User: How does this starting nanobody sit on its target, a GIY-YIG nuclease family protein from Chromatiales?

Target: MAYYIFSITSDKKLTFLDEIVNYREARTATRSLRTDQPADTSDVIKMTFAKSQKEAEKLLTMEREPRPIGEEF

Starting nanobody: EVQLAESGGGLVEPGGSLRLSCAASGRTDGILEMGWGRQAPGKQRELVATIYDDGITNYVDSVKGRFTISRDNAKNTVYLQMNSLKPEDTAVYYCNAVRVTYSGLLYDSWGQGTQVTVSS

Structure prediction before any mutation:
């Protein structure tokens, strides 16, 4: 389990930036990356807690798509 | 969802003090940190002070030694004691909470803000 940090473009392309186990370190890294972004960027930097980079990508992709009705299990 | 209610803003003379409060309610499980940001007119919001769930604090350099963040865990409330206030501290102050969900997604929540004005 770790915090995974991604950059996400307006057309939903994910770019892996870092994997950090400690929350405070991960949060500090995320804030630093956001500060370093160009002022006119539409890219969003997000972090998520997951078992792997692949799982983090699934979570971030699922957040953007509506869930079909009846897929609760 | 976390609901955040700020209070304690106002008008104060330079060198004065104010104490801001923020009460969190609703879904408060999984809060990893709470804190304060501020936004002056025409500027970007900046983080001011943070307190983590383990009690560690962090401050932006411009307020170190003047501002103190503290937490009352029984009430899910954080406080910002602001001493030696300067005109450059004038801003809308926003309470912030970061929550992790069961699925692992993180959400930032922000309050509506409370105005702090430091003027003669």
């Amino acid at each position: 389990m770790a915090y995974y940090i991604f950059s996400i473009t307006s057309d939903k392309k994910l770019t892996f930036l870092d994997e950090i186990v400690n929350y405070r370190e991960a949060r500090t890294a995320t804030r630093s990356l956001r500060t370093d972004q160009p002022a006119d960027t539409s890219d969003v930097i997000k972090m998520t807690f997951a078992k792997s980079q692949k799982e983090a990508e699934k979570l971030l992709t699922m957040e953007r798509e509506p869930r079909p009705i009846g897929e609760e299990f | 969802e976390v609901q955040l209610a700020e209070s304690g803003g106002g008008l104060v003379e330079p060198g004065g003090s104010l104490r801001l409060s923020c009460a969190a309610s609703g879904r408060t499980d999984g809060i990893l940190e709470m804190g304060w940001g501020r936004q002056a007119p025409g500027k970007q919001r900046e983080l001011v002070a943070t307190i983590y769930d383990d009690g560690i604090t962090n401050y932006v350099d411009s307020v170190k030694g003047r501002f103190t963040i503290s937490r009352d865990n029984a009430k899910n409330t954080v406080y910002l004691q602001m001493n030696s206030l300067k005109p450059e501290d004038t801003a809308v102050y926003y309470c912030n909470a970061v929550r992790v969900t069961y699925s692992g997604l993180l959400y930032d929540s922000w309050g509506q803000g409370t105005q702090v004005t430091v003027s003669s």

Reply: The structures and outcomes here are all computed, with no experimental measurements behind them. Numbering is sequential along each chain, not by an antibody scheme.

The target presents a basic helical face of Tyr23, Arg24, Arg27 and Arg31. The binder meets it with Leu32, Leu47, Tyr52, Ile56 and Val98, while Glu33, Asp54 and Asp108 form salt bridges. CDR3 residues 104 to 106 reach the target's strands and its Leu59.

User: What happens with glycine 104 to arginine and leucine 106 to lysine, in CDR3?

Reply: The variant scores far below the starting design. Gly104 originally makes backbone hydrogen bonds to target Thr48 and Phe49, and Leu106 rests against target Tyr3, Met47 and Thr48. Long cationic side chains may suit this uncharged patch poorly, but no reliable pose emerges to show new contacts.

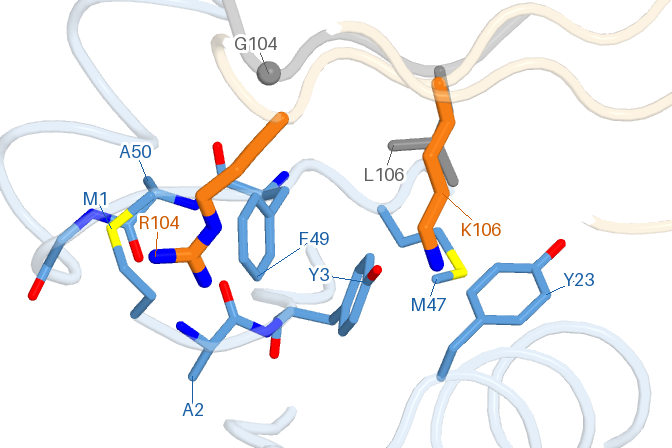
Glycine 104 to arginine and leucine 106 to lysine, overlaid on the parent pose near target Tyr3, Met47 and Phe49, with old side chains gray, new ones orange and target residues blue. In every panel, a dashed line is a polar contact in that particular model; the text goes by what most predictions agree on, which may be fewer bonds.

User: And glutamate 33 to tyrosine in CDR1, with isoleucine 56 to tyrosine in CDR2?

Reply: This scores far below the parent sequence, the best design so far, and its placement is uncertain. Glu33 hydrogen-bonds to target Tyr23 and pairs with Arg27 and Arg31, while Ile56 touches target Arg24. Tyrosine cannot form those salt bridges, a plausible cost.

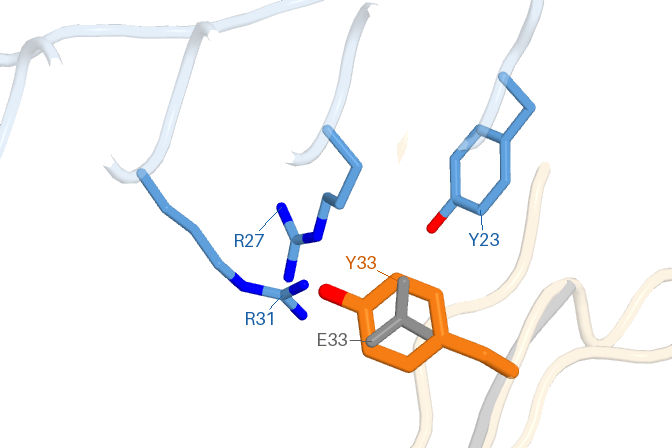
Glutamate 33 to tyrosine, overlaid on the parent pose beside target Tyr23, Arg27 and Arg31.

User: What about tyrosine 52 to leucine in CDR2, with leucine 105 to arginine?

Reply: The pair scores far below the parent sequence. Tyr52 lies against target Tyr23 and Arg24, and Leu105 against target Leu59. Losing the ring and charging a hydrophobic contact could both hurt, though the new contacts are unresolved.

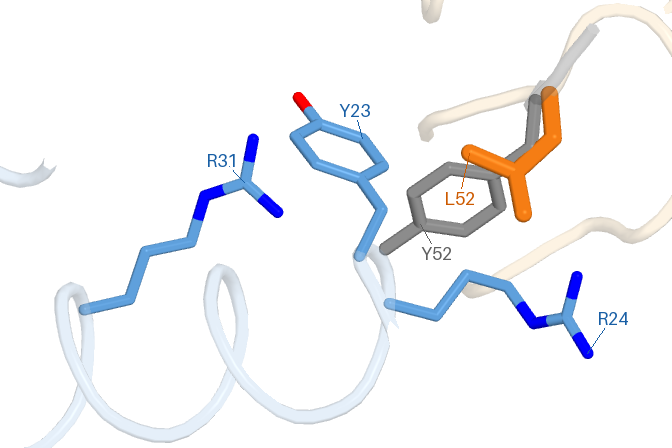
Tyrosine 52 to leucine, overlaid on the parent pose beside target Tyr23 and Arg24.

User: Glycine 104 to aspartate with leucine 105 to asparagine?

Reply: That scores below the parent sequence, without a dependable pose. Aspartate may restrict the backbone that bonds to the target strand, and asparagine is a polar substitute beside target Leu59.

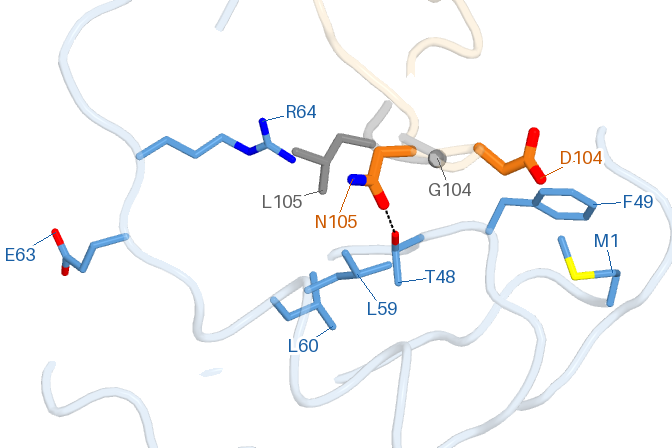
Glycine 104 to aspartate and leucine 105 to asparagine, near target Thr48, Phe49 and Leu59.

User: How do glutamate 33 to valine and tyrosine 52 to tryptophan fare?

Reply: Together they score far below the parent sequence. Valine removes the charge facing target Arg27 and Arg31, and tryptophan may crowd target Tyr23, but the geometry is too uncertain to tell.

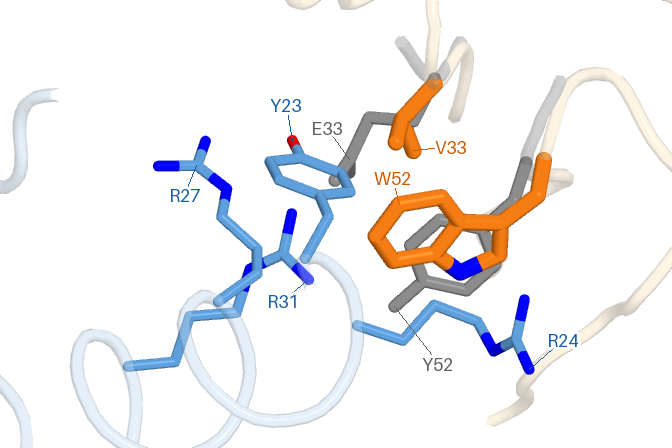
Glutamate 33 to valine and tyrosine 52 to tryptophan, overlaid on the parent pose near target Tyr23, Arg24 and Arg27.

User: And glutamate 33 to aspartate with leucine 105 to proline?

Reply: The variant scores below the parent sequence and cannot be placed reliably. Aspartate keeps the charge with less reach toward the target's arginines, while proline may distort the loop beside target Leu59.

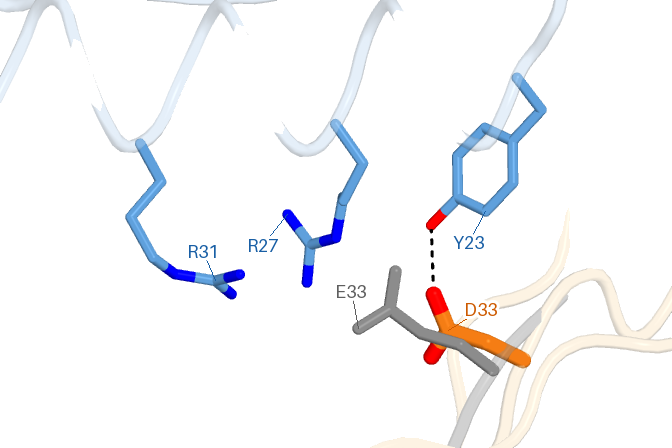
Glutamate 33 to aspartate, with target Tyr23, Arg27 and Arg31.

User: What of isoleucine 56 to threonine with leucine 105 to isoleucine?

Reply: It scores below the parent sequence. The original residues touch target Arg24 and Leu59, respectively. With no trustworthy new pose, the contacts do not explain the drop.

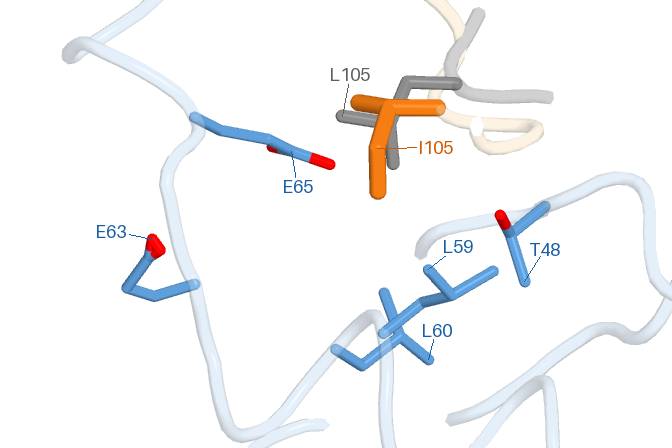
Leucine 105 to isoleucine, near target Thr48, Leu59 and Leu60.

User: What does asparagine 58 to glutamate do in CDR2?

Reply: This mutation scores far above the parent sequence and is carried forward. Asn58 has no consistent target contact, and Glu58 only grazes target Arg27, but the pose moves. Binder Thr50 and Tyr52 gain hydrogen bonds to Arg27, and Glu33 now lies against it. Two salt bridges disappear, Glu33 to target Arg31 and Asp108 to target Arg27. The added acid plausibly helps the binder settle differently on the basic helix.

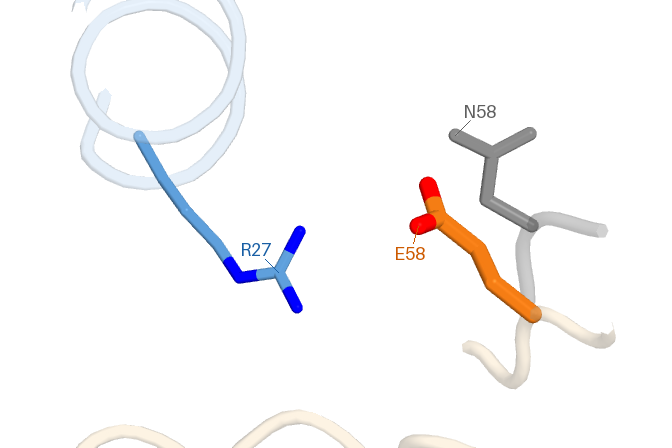
Asparagine 58 to glutamate, with target Arg27.

User: And leucine 32 to phenylalanine, in CDR1?

Reply: It scores far below the new parent sequence. Leu32 sits against target Tyr23, where a rigid ring may not fit, although no clear pose confirms that.

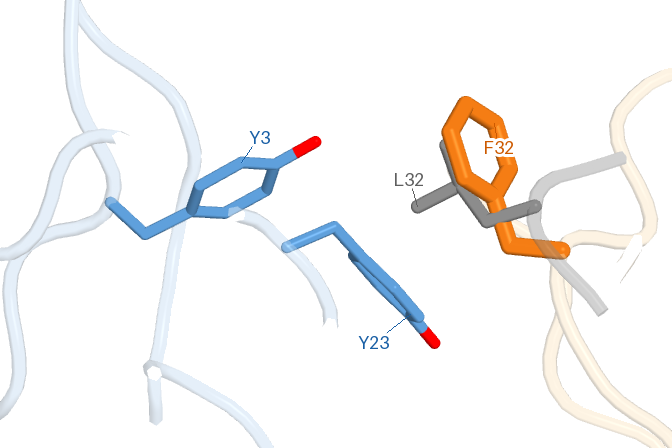
Leucine 32 to phenylalanine, with target Tyr3 and Tyr23.

User: What about leucine 32 to alanine?

Reply: Alanine scores below the parent sequence. It still touches target Tyr23, but the binder shifts. Glu33 and Tyr52 gain polar contacts with target Arg31, and Val100 meets target Tyr23, while target Arg27 loses its packing with Glu33 and its hydrogen bonds with Thr50 and Tyr52. Since both larger and smaller residues do worse, leucine's size seems to suit this spot.

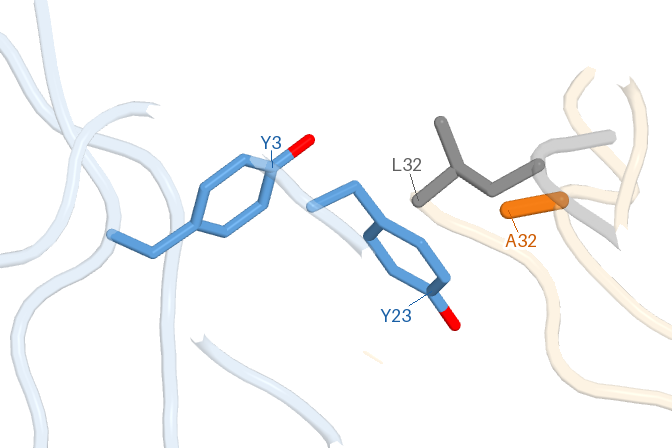
Leucine 32 to alanine, with target Tyr3 and Tyr23.

User: How about tyrosine 107 to phenylalanine and aspartate 108 to glutamate, in CDR3?

Reply: Scoring above the parent sequence, this variant replaces it. Tyr107 touches only Glu72 in the target's tail, whereas Phe107 contacts target Arg67, Glu71 and Glu72. Glu108 keeps aspartate's backbone hydrogen bond to target Glu71 and its contact with Phe73, and adds a salt bridge to target Arg31, probably through its longer reach. Either mutation could supply the gain.

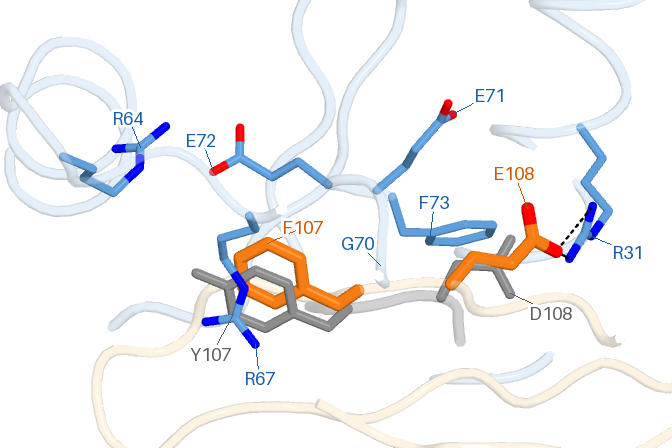
Tyrosine 107 to phenylalanine and aspartate 108 to glutamate, with target Arg31, Arg67, Glu71, Glu72 and Phe73.

User: And isoleucine 56 to threonine with valine 98 to isoleucine, in CDR2 and CDR3?

Reply: The pair scores above the parent sequence, and both are kept. Ile98, like valine, rests on target Phe73, perhaps filling the space better. Thr56 only brushes target Arg24, which now packs and forms a salt bridge with binder Glu58. Threonine may make room for that pairing, but it also appears in an earlier losing variant, and neither mutation is tested alone.

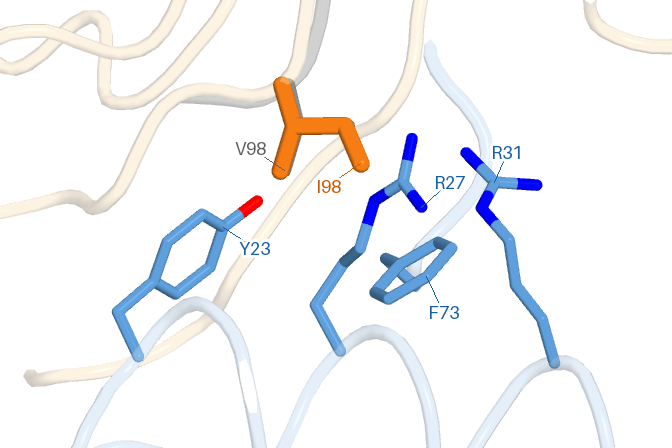
Valine 98 to isoleucine, with target Tyr23, Arg27 and Phe73.

User: What follows from glutamate 33 to tryptophan and tyrosine 52 to threonine?

Reply: The result scores far below the parent sequence, with no settled pose. It removes both an acid paired with target Arg27 and the ring against target Tyr23 and Arg24, probably disrupting the fit to the helix.

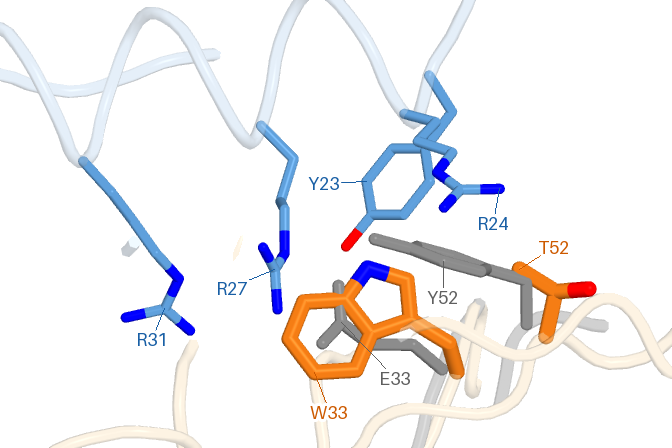
Glutamate 33 to tryptophan and tyrosine 52 to threonine, overlaid on the parent pose near target Tyr23, Arg24 and Arg27.

User: Glutamate 58 to tyrosine with isoleucine 98 to leucine?

Reply: This variant scores far below the parent sequence. Tyrosine cannot keep Glu58's salt bridges to target Arg24 and Arg27, and leucine changes the branching beside target Phe73. Either may matter, as the new arrangement is uncertain.

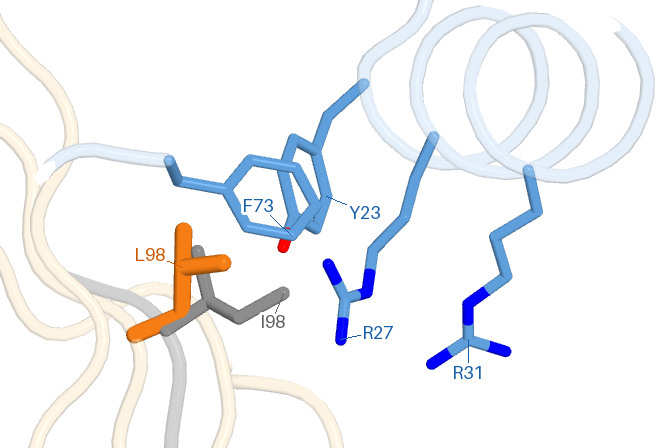
Isoleucine 98 to leucine, with target Tyr23, Arg27 and Phe73.

User: How do tyrosine 52 to histidine and leucine 105 to valine compare?

Reply: They score far below the parent sequence. His52 keeps contact with target Arg24 and hydrogen-bonds to Arg27, but loses target Tyr23, and binder Thr50 loses its bond to Arg27. Val105 retains target Arg64 while trading Leu59 for Glu72. The lost aromatic and hydrophobic packing may outweigh the new contacts.

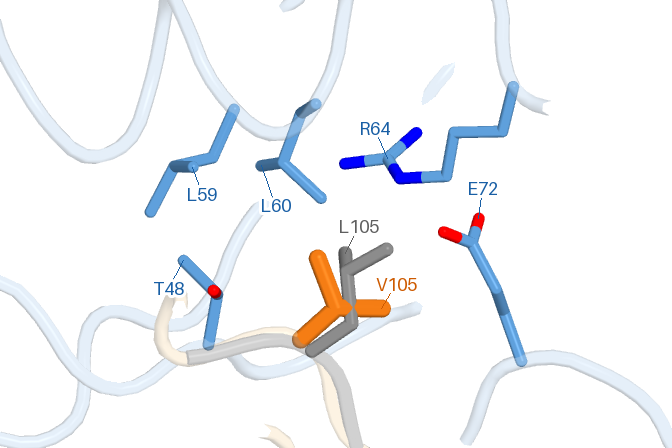
Leucine 105 to valine, with target Leu59, Arg64 and Glu72.

User: And glutamate 33 to leucine with glycine 104 to glutamate?

Reply: That combination scores far below the parent sequence and has no reliable placement. Leucine cannot reproduce the polar bonds to target Tyr23 and Arg27, and a side chain at binder position 104 may obstruct the approach to target Thr48 and Phe49.

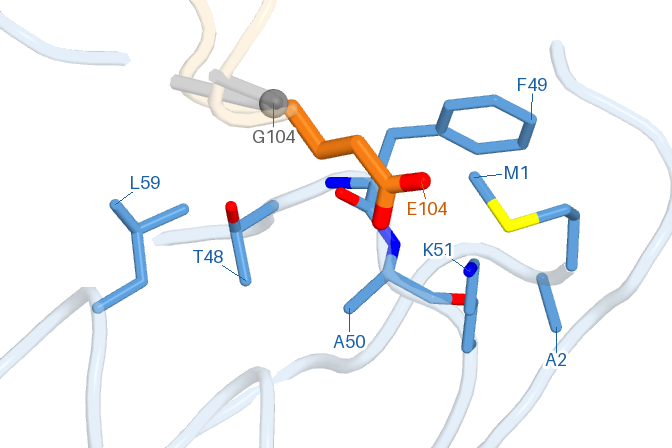
Glycine 104 to glutamate, overlaid on the parent pose near target Thr48 and Phe49.

User: What about threonine 56 to aspartate with leucine 106 to tyrosine?

Reply: It scores far below the parent sequence. Thr56 hardly reaches the target, but Leu106 nestles among target Tyr3, Met47, Thr48 and Phe73, bonding to Phe73 backbone to backbone. Tyrosine may be too large there, though the pose is unresolved and aspartate could contribute.

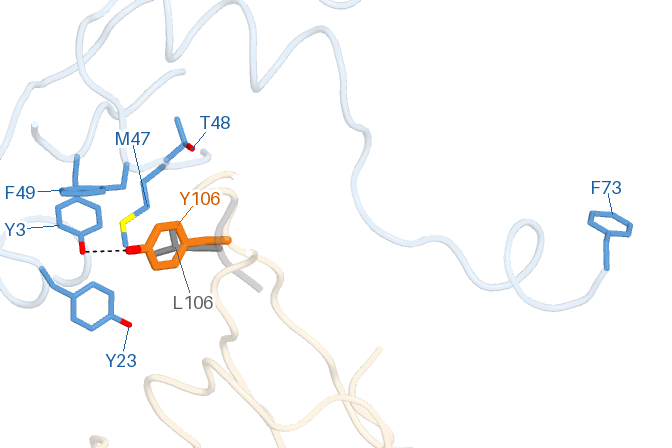
Leucine 106 to tyrosine, with target Tyr3, Met47, Thr48 and Phe73.

User: Which design is best overall?

Reply: It combines isoleucine 56 to threonine, asparagine 58 to glutamate, valine 98 to isoleucine, tyrosine 107 to phenylalanine and aspartate 108 to glutamate. It scores far above the start, with a confidently predicted interface.

Final nanobody: EVQLAESGGGLVEPGGSLRLSCAASGRTDGILEMGWGRQAPGKQRELVATIYDDGTTEYVDSVKGRFTISRDNAKNTVYLQMNSLKPEDTAVYYCNAIRVTYSGLLFESWGQGTQVTVSS

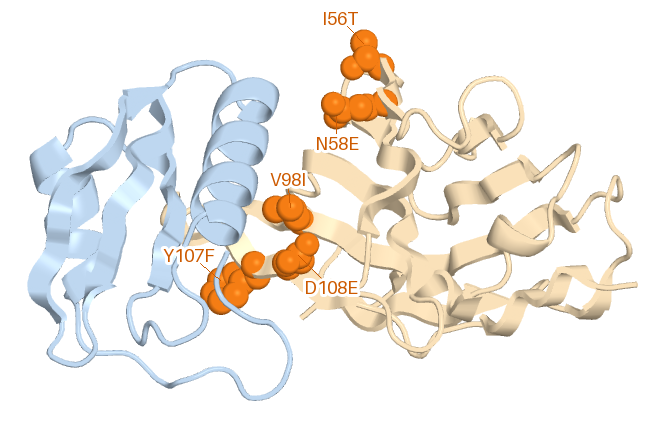
The final complex, with the target pale blue, the binder pale orange and side chains that differ from the start as orange spheres.

User: What does this target want from a binder?

Reply: The predictions favor glutamates at binder positions 33, 58 and 108, facing the target's helical arginines, with Thr50 bonding to target Arg27 and Leu32 and Tyr52 against target Tyr23. In CDR3, they favor Gly104 beside the target strand, leucines at 105 and 106 for hydrophobic packing, and Ile98 and Phe107 against the target's tail.

Only positions 32 and 58 are tested alone, so the other preferences are less certain. The predictions argue against resizing Leu32, removing the acids at 33 or 58, replacing Tyr52, putting a charged side chain at 104, or changing the shape or polarity of Leu105 and Leu106.